# Side-chain substitutions at a nanobody interface with YgiN

The site considered here on the bacterial quinol monooxygenase YgiN poses a problem of mixed chemistry. Its helices, loop and strand present lysines and glutamates beside aromatic and aliphatic groups, so a binder meets charged and nonpolar surface within one footprint.

Target sequence: MKTMNNTIHIVVELVAQEGKFDEMKDIFSELASATREEKGVISYSFIEDENRKNTLLSVEEWQDEESEKKHWDTPHLKSALKKANEVFASEPIVHKGKKII

Starting nanobody sequence: QVQLQESGGGLVQAGGSLRLSCAASGRTSSILSMGWYRQAPGKEREFVATINDDGGTKYADSVKGRFTISRDNAKNTVYLQMNSLKPEDTAVYYCAALLIYTDDYGGKSKLRLYWGQGTQVTVSS

Here is the predicted structure of the unmutated complex.
């Protein structure tokens, strides 16, 4: 079986202001639904960080770099980020990489 | 690679008005949203108002009807008109800008949130 050597893996750390975590989850739940319809998405999920309060982690897998770049131009991502700007406590931290193990 | 400079803070009597300005410089074409936050002594920083690149605005409930956010795109400057000021509005006001970069900067981040240094607003009774 051929491995997908070109896949792009993303983790985004998102921290909400105190009292805003549920609102942040709703925003990114809607984003996830729209994003899963994009061409080139393999998986797109959010998990709660068990150890840090008010923290979501996105866990994303994209077919290739082009698909991931196109995602950043989509109306649904931009809309979600505009909504989330009022609930973020800090700058989201984006980790991008390729699978090697 | 965006710098934000606030101005317009100061001391004003209750019921008065102030206009804050936030000038953005640097790579301003990537700015998706700009806004104002404030932090009073002993309190957490709280959202005040935002204006998006499409002109959409949002306000905290505590300032609706009294504060107006606006933008001059030619000057890359956002304004906060604060009317009917109350002592409870006393805080350091911070400008913030949310940016999306179209290029990958070494795989680190395509999303940045920049803050200004803050400007003091003091409302006396």
């Amino acid at each position: 079986m051929k491995t997908m050597n070109n896949t792009i893996h993303i983790v985004v750390e998102l921290v909400a202001q105190e009292g805003k975590f549920d609102e942040m989850k709703d925003i990114f739940s809607e984003l996830a639904s729209a994003t899963r319809e994009e061409k080139g998405v393999i998986s797109y999920s959010f998990i709660e960080d068990e150890n840090r309060k008010n923290t979501l982690l996105s866990v994303e897998e994209w077919q290739d770099e082009e698909s991931e770049k196109k995602h950043w131009d989509t109306p649904h991502l931009k809309s979600a980020l505009k909504k989330a700007n009022e609930v973020f406590a800090s700058e989201p931290i984006v980790h991008k990489g390729k699978k090697i193990i | 690679q965006v710098q934000l400079q606030e101005s317009g803070g100061g001391l004003v009597q209750a019921g008065g008005s102030l206009r804050l300005s936030c000038a953005a410089s640097g790579r301003t074409s990537s700015i998706l949203s700009m806004g104002w936050y404030r932090q009073a002594p002993g309190k957490e920083r709280e959202f005040v108002a935002t204006i998006n690149d499409d002109g959409g605005t949002k306000y905290a409930d505590s300032v609706k009807g009294r504060f107006t956010i606006s933008r001059d795109n030619a000057k890359n400057t956002v304004y906060l008109q604060m009317n009917s000021l109350k002592p409870e509005d006393t805080a350091v006001y911070y400008c913030a800008a949310l940016l999306i970069y179209t290029d990958d900067y070494g795989g680190k981040s395509k999303l940045r949130l920049y803050w200004g240094q803050g400007t003091q607003v003091t409302v006396s009774s």

All structures are computed, and every change in binding reflects a model's assessment of the interface rather than a measurement. Numbering is sequential along each chain and follows no antibody scheme. Each round makes substitutions in the best binder so far, called the template.

## Round 1: Ser33→Asp/Arg112→Lys

Binder Ser33, in CDR1, hydrogen-bonds to target Asn85, and Arg112, in CDR3, forms a salt bridge with target Glu91. With Ser33→Asp/Arg112→Lys under evaluation, the result is a looser predicted binder than the template.

The variant cannot be placed reliably, so its contacts are unknown. Partly burying a carboxylate may be costly, or lysine may pair less well than arginine, but the effects cannot be separated. The template stays.

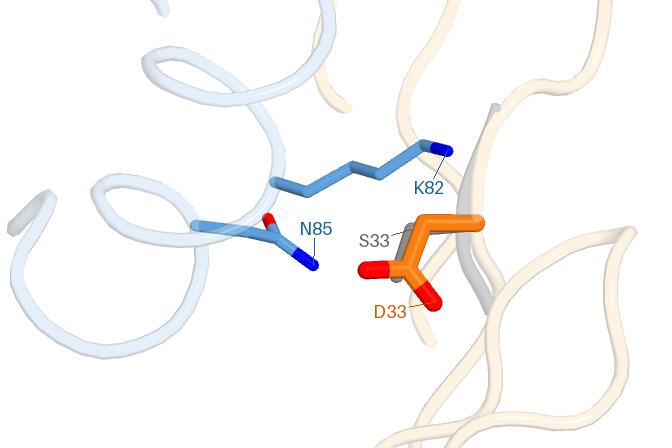
Ser33→Asp near target Lys82 and Asn85, with the variant laid onto the template's pose, the old side chain in gray, the new in orange and target residues in blue. Each close-up shows one of several predicted models, with close polar atoms joined by dashes; the discussion ignores those that don't recur across predictions.

## Round 2: Lys108→Asn

Lys108, in the binder's CDR3, has no consistent contact with the target. The Lys108→Asn substitution is expected to leave the nanobody about as able to bind.

Asn108 rests against target Lys96. Removing a positive charge near a lysine is chemically reasonable, but it brings no evident gain here and is not kept.

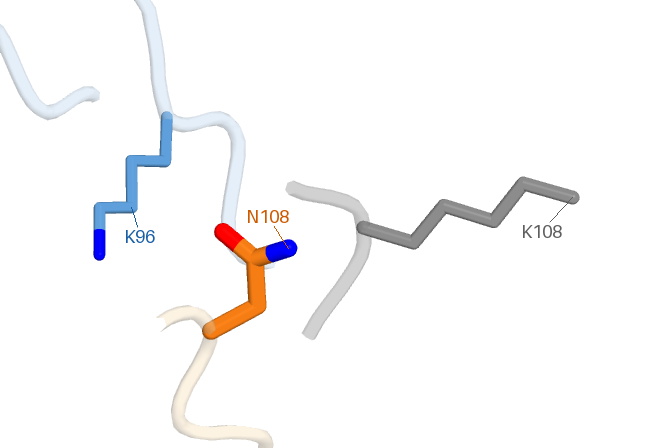
Lys108→Asn beside target Lys96, with the old binder laid onto the new pose.

## Round 3: Leu98→Asn/Lys110→His

In CDR3, Leu98 lies against target Leu81 and Asn85, while Lys110 only grazes target Trp72 and Val94. Next to the template, the Leu98→Asn/Lys110→His variant is predicted to bind far worse.

No dependable bound arrangement emerges. Replacing a leucine that covers nonpolar helix surface with a polar amide is a plausible cause, although His110 may contribute. Both substitutions are dropped.

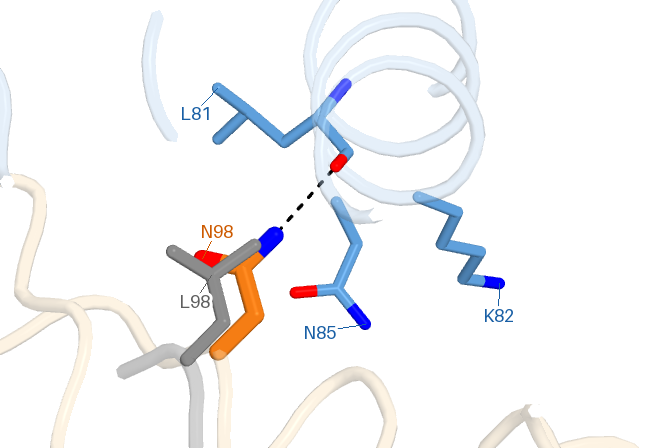
Leu98→Asn with target Leu81, Lys82 and Asn85.

## Round 4: Ser33→Val/Lys108→Asn

The binder receives Ser33→Val/Lys108→Asn, replacing the serine that hydrogen-bonds to target Asn85 and the lysine that lacks a steady partner. The outcome for predicted binding is a large improvement.

Val33 sits against Asn85. Asn108 and the backbone of binder Gly107 hydrogen-bond to target Lys96, and binder Lys110 settles onto target Val94. Because Asn108 alone changes little, the gain appears to require valine, whose small nonpolar side chain may fit the helix better, perhaps in cooperation with Asn108. This variant becomes the template.

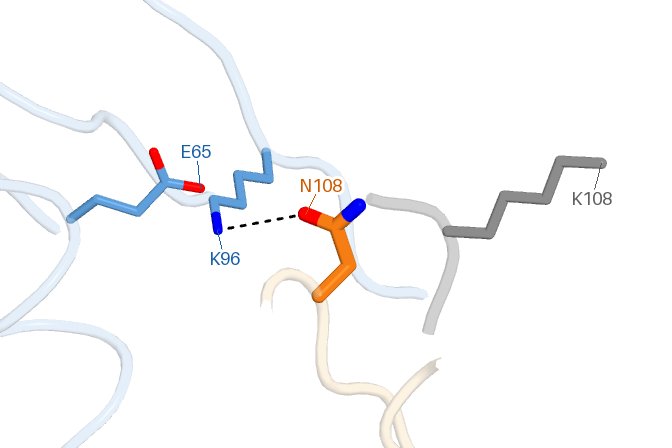
Lys108→Asn with target Glu65 and Lys96, with the old binder laid onto the new pose.

## Round 5: Leu111→Val/Arg112→Tyr

Leu111, in CDR3, occupies a nonpolar patch formed by target Trp72, Leu81 and Pro92, and its neighbor Arg112 pairs with target Glu91. Evaluation of Leu111→Val/Arg112→Tyr gives a binder modelled as about as tight as the template.

Val111 covers the same patch, and Tyr112 lies along Glu91 without a salt bridge. Binder Leu98 gains contact with target Phe88, while binder Lys110 leaves target Val94. Gains and losses may cancel, and the template is unchanged.

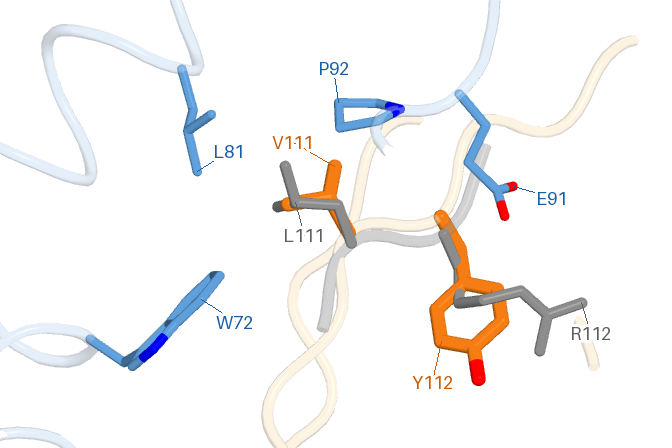
Leu111→Val/Arg112→Tyr with target Trp72, Leu81, Glu91 and Pro92.

## Round 6: Asp53→Tyr

Asp53, in CDR2, forms a salt bridge with target Lys82. The Asp53→Tyr substitution is expected to leave the nanobody far less able to bind.

The model finds no trustworthy placement for the variant, which is discarded. Lost charge pairing or poor accommodation of the bulky phenol could be responsible, and there are no contacts to distinguish them.

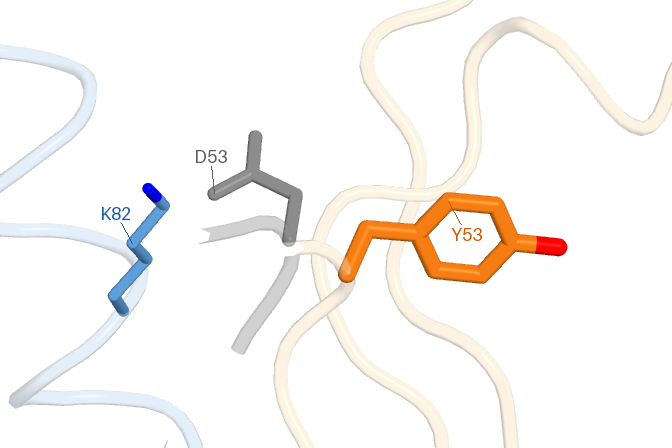
Asp53→Tyr beside target Lys82.

## Round 7: Lys58→Ala/Gly107→Asp

Lys58, in CDR2, lies along target Glu86 and pairs with its charge, while Gly107, in CDR3, makes a backbone hydrogen bond to target Lys96. Compared with the template, Lys58→Ala/Gly107→Asp is computed to bind worse.

Ala58 still touches Glu86 and Asp107 keeps the backbone bond, but the Glu86 salt bridge disappears, as does that between binder Arg112 and target Glu91. Weaker charge pairing is a likely explanation, though neither substitution is isolated. Neither is retained.

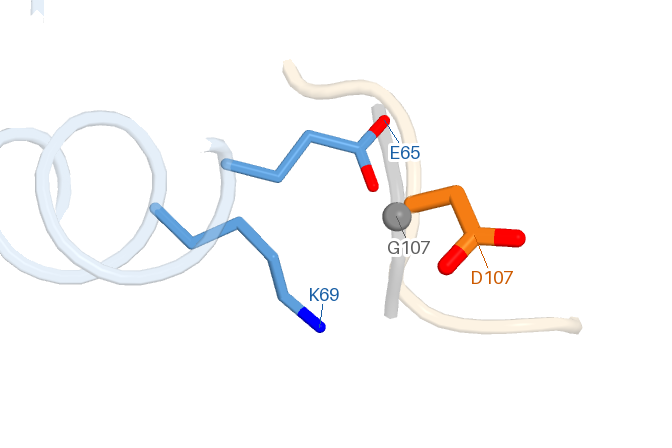
Gly107→Asp with target Glu65 and Lys69.

## Round 8: Gly106→Thr/Lys110→Arg

The backbone of Gly106 hydrogen-bonds to target Lys69, and Lys110 contacts target Val94. These CDR3 residues are changed by Gly106→Thr/Lys110→Arg, and the predicted outcome is an improvement in binding.

Thr106 only brushes Lys69, and Arg110 stays on Val94. Binder Asn108 now nestles against target Lys96, which loses its bond to binder Gly107. These small shifts do not clearly explain the gain or assign it to either substitution. Both enter the template.

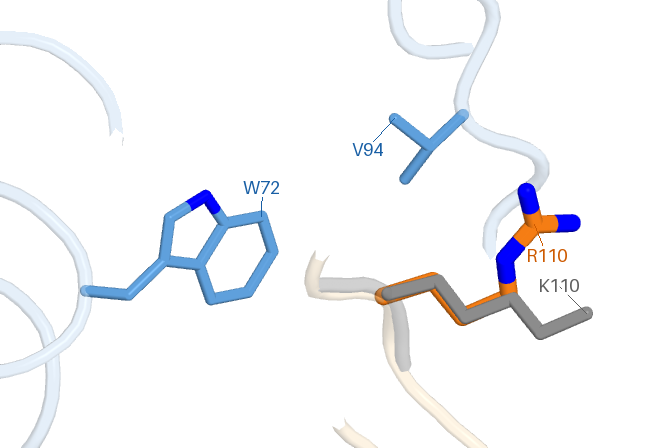
Lys110→Arg with target Trp72 and Val94.

## Round 9: Asp53→Phe/Leu111→Pro

Binder Asp53 pairs with target Lys82, and Leu111 covers target Trp72, Leu81 and Pro92. The variant under evaluation, Asp53→Phe/Leu111→Pro, is predicted to be about as tight a binder as the template.

Phe53 has no persistent partner, while Pro111 preserves the nonpolar contacts. The salt bridge thus seems dispensable in this setting, possibly because proline compensates. The contacts do not explain the contrast with tyrosine in round 6. The template stays.

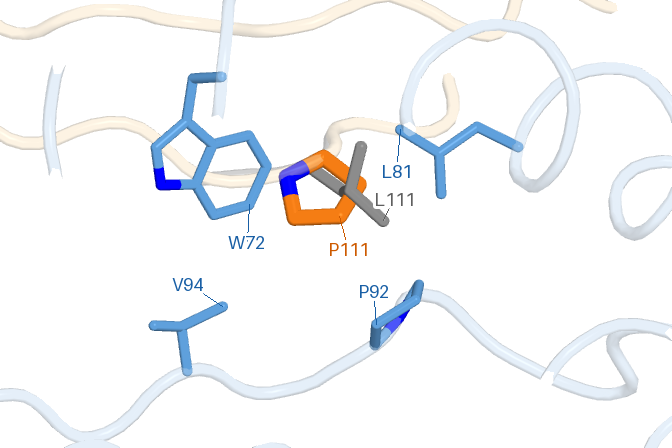
Leu111→Pro with target Trp72, Leu81, Pro92 and Val94.

## Round 10: Leu32→Gln

Leu32, in CDR1, leans on Lys78 and Leu81 of the target helix. Leu32→Gln is expected to leave the binder far less able to hold the target.

Gln32 merely skims target Lys78 and Lys82, and binder Arg110 loses contact with target Val94. An amide is probably a poor match for Leu81 and the hydrocarbon stem of Lys78. Leucine is retained.

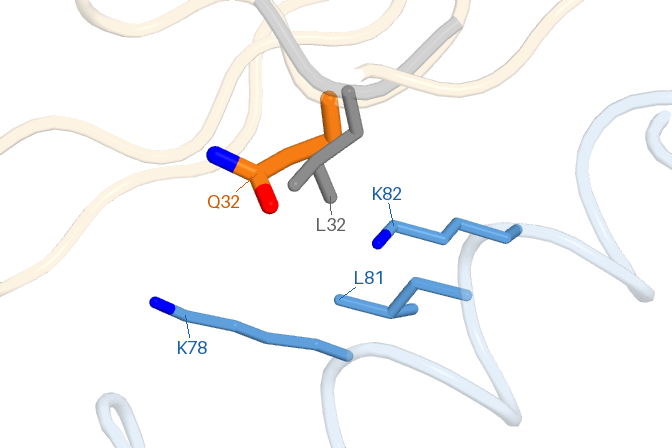
Leu32→Gln with target Lys78, Leu81 and Lys82.

## Round 11: Leu111→Gln

Binder Leu111 sits among target Trp72, Leu81 and Pro92. Relative to the template, the Leu111→Gln variant binds far worse in the prediction.

Gln111 keeps Leu81 and Pro92 but loses Trp72. Farther away, binder Val33 and framework Tyr37 lose interactions with target Asn85, and framework Phe47 leaves target Glu86. A polar group on this nonpolar patch appears to unsettle the wider interface, and the substitution is dropped.

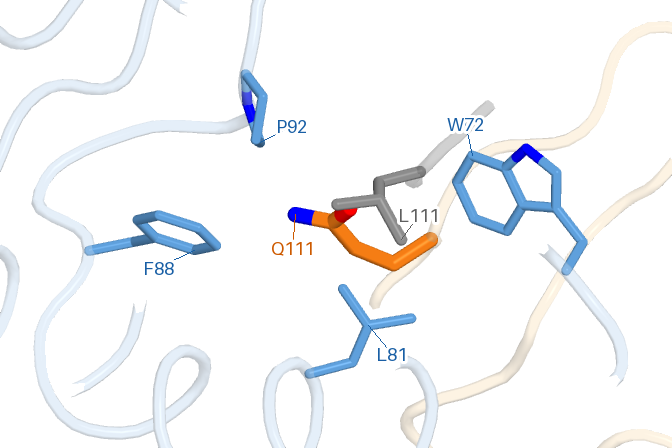
Leu111→Gln with target Trp72, Leu81, Phe88 and Pro92.

## Round 12: Ser109→Tyr

Ser109, in CDR3, rests against target Trp72. The binder is changed by Ser109→Tyr, and the computed outcome is a decline in binding.

Tyr109 reaches target Lys69 as well as Trp72, but neighboring Arg110 comes away from target Val94. The larger ring may displace the loop at a cost that outweighs the added contact. Serine stays.

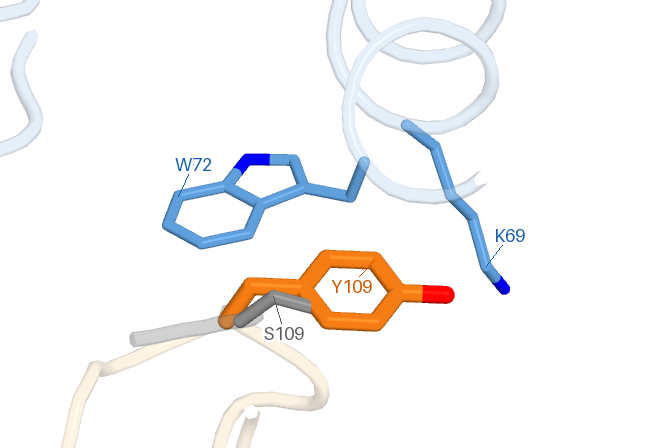
Ser109→Tyr with target Lys69 and Trp72.

## Round 13: Lys58→Asn/Arg112→Gly

Binder Lys58 and Arg112 form salt bridges with target Glu86 and Glu91, respectively. Evaluating Lys58→Asn/Arg112→Gly yields a looser predicted binder than the template.

Asn58 touches and hydrogen-bonds to Glu86, whereas Gly112 hardly reaches Glu91, and binder Arg110 loses target Val94. A neutral hydrogen bond probably cannot make up for the lost charge pairs, and glycine may also loosen CDR3. Neither substitution is kept.

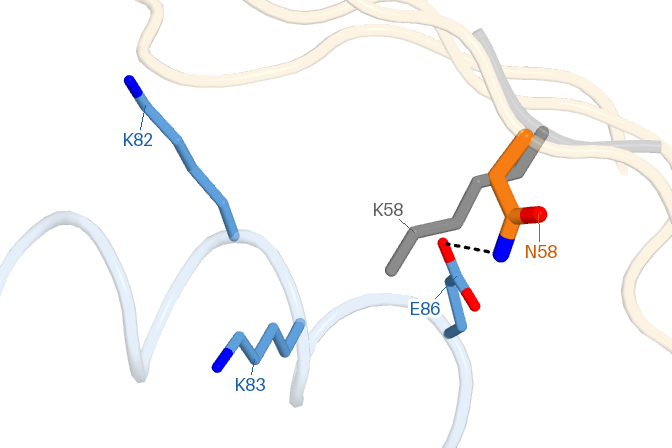
Lys58→Asn with target Lys82, Lys83 and Glu86.

## Round 14: Leu111→Val

Binder Leu111 contacts target Trp72, Leu81 and Pro92. Leu111→Val, now made alone, is expected to leave the nanobody better able to bind.

Val111 keeps these partners, while binder Leu98 shifts from target Leu81 to Phe88. The shorter side chain may let CDR3 seat more comfortably. Tyr112 could mask such a benefit in round 5, although the template there also differs. Val111 is carried forward.

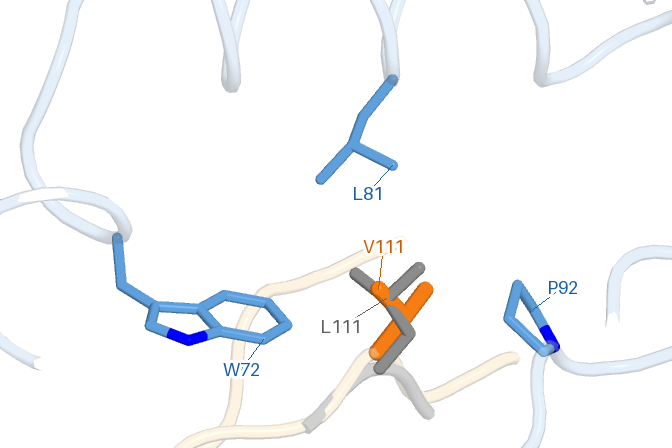
Leu111→Val with target Trp72, Leu81 and Pro92.

## Round 15: Leu113→Lys

Leu113, in CDR3, lies against target Glu91 and makes a backbone hydrogen bond to it. Next to the template, the Leu113→Lys variant is predicted to bind about equally well.

Lys113 retains the backbone bond and adds a hydrogen bond to target Asn85, while binder Leu98 returns from target Phe88 to Leu81. The position may be tolerant because its backbone does much of the work. The template is unchanged.

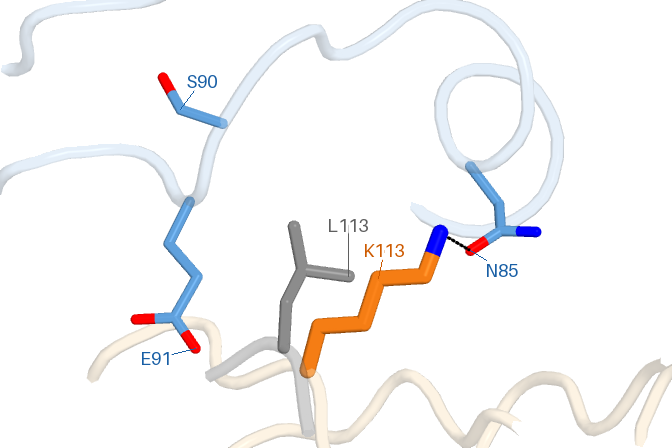
Leu113→Lys with target Asn85, Ser90 and Glu91.

## Round 16: Leu32→Ile/Lys58→Asp

Binder Leu32 contacts target Lys78 and Leu81, and Lys58 pairs with target Glu86. When Leu32→Ile/Lys58→Asp is introduced, the modelled outcome is a steep decline in binding.

Ile32 contacts target Lys82 instead, Asp58 puts a negative charge beside Glu86, and binder Thr106 loses the backbone hydrogen bond to target Lys69 that it makes in this template. Charge repulsion and altered packing may both contribute. The pair is discarded.

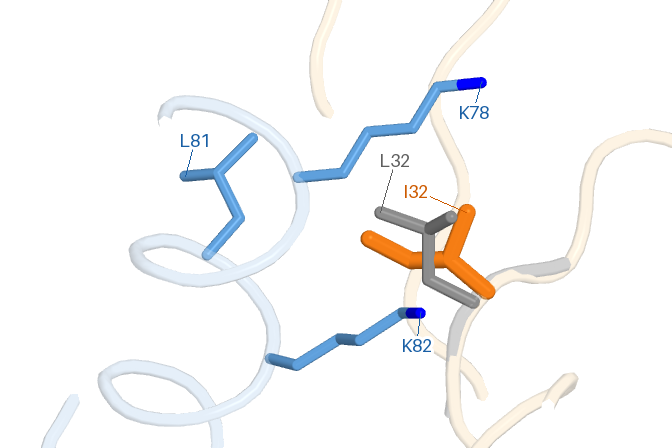
Leu32→Ile with target Lys78, Leu81 and Lys82.

## Round 17: Leu32→Tyr

Binder Leu32 spans target Lys78 and Leu81. Here Leu32→Tyr is evaluated, and the resulting binder is predicted to be far looser than the template.

Tyr32 hydrogen-bonds to Lys78 and lies against it and target Lys82, but leaves Leu81. Hydrogen bonds from binder Thr50 to target Glu86 and from binder Thr106 to target Lys69 also vanish. The ring seems too large to sit as leucine does, and it is not adopted.

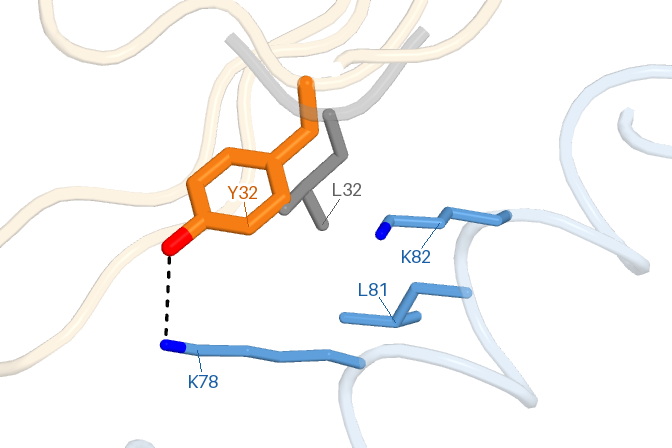
Leu32→Tyr with target Lys78, Leu81 and Lys82.

## Round 18: Ile100→Phe/Asn108→Tyr

In CDR3, Ile100 contacts target Trp72 and Leu81, and Asn108 touches and hydrogen-bonds to target Lys96. Ile100→Phe/Asn108→Tyr is expected to leave the nanobody far less able to bind.

Phe100 keeps its partners and extends to target Lys78, which binder Leu32 no longer touches. Tyr108 meets Lys96 without a hydrogen bond. Binder Leu98 regains target Leu81, but binder Thr50 and Thr106 lose their hydrogen bonds to the target. Crowding by either ring could be responsible, and the template stays.

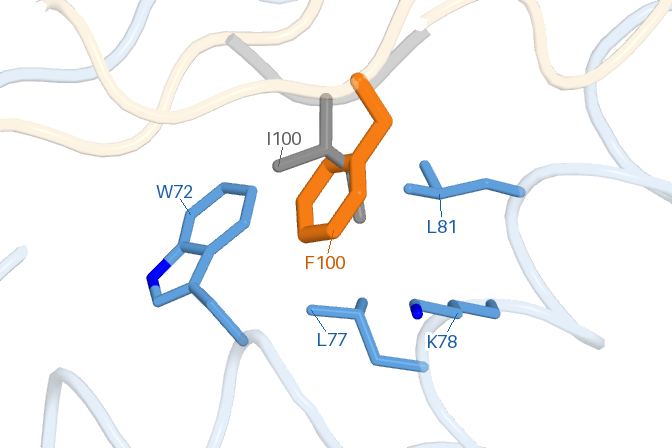
Ile100→Phe with target Trp72, Leu77, Lys78 and Leu81.

## The resulting design and the preferences of the site

The best design overall is the round 14 variant, which carries Ser33→Val/Gly106→Thr/Lys108→Asn/Lys110→Arg/Leu111→Val. It is predicted to bind far better than the starting nanobody, with a confidently modelled interface.

Final sequence: QVQLQESGGGLVQAGGSLRLSCAASGRTSSILVMGWYRQAPGKEREFVATINDDGGTKYADSVKGRFTISRDNAKNTVYLQMNSLKPEDTAVYYCAALLIYTDDYTGNSRVRLYWGQGTQVTVSS

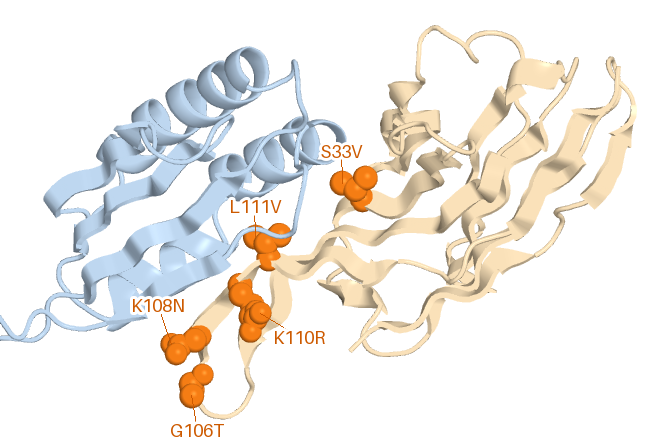
The whole final complex, with the target in pale blue, the binder in pale orange and side chains that differ from the start as orange spheres.

The predictions favor an aliphatic center, in which binder Leu32, Leu98, Ile100 and Val111 cover the target surface around Trp72, Leu81, Phe88 and Pro92. Position 111 does best with a compact nonpolar side chain. Position 32 appears to need leucine, since every replacement tried loses Leu81. Binder Val33, against target Lys82 and Asn85, accompanies the largest predicted gain.

Around this center, the predictions favor positive side chains at binder positions 58 and 112, facing target Glu86 and Glu91, although the evidence comes from paired substitutions and Arg112 seems replaceable in one pairing. Binder Asp53 and Asp54 complement target Lys82, with mixed evidence on whether Asp53 is required. Binder Tyr37, Phe47 and Thr50 support the contact with target Asn85 and Glu86, while binder Thr106, Asn108 and Arg110 meet target Lys69, Lys96 and Val94, respectively.

The predictions disfavor glutamine at binder positions 32 and 111 and tyrosine at 32, 53 and 109. Paired substitutions also caution against acidic residues at 33 and 58, a polar residue at 98, and aromatic rings at 100 and 108. Overall, they favor modestly sized nonpolar side chains at the center and complementary polar groups at the rim.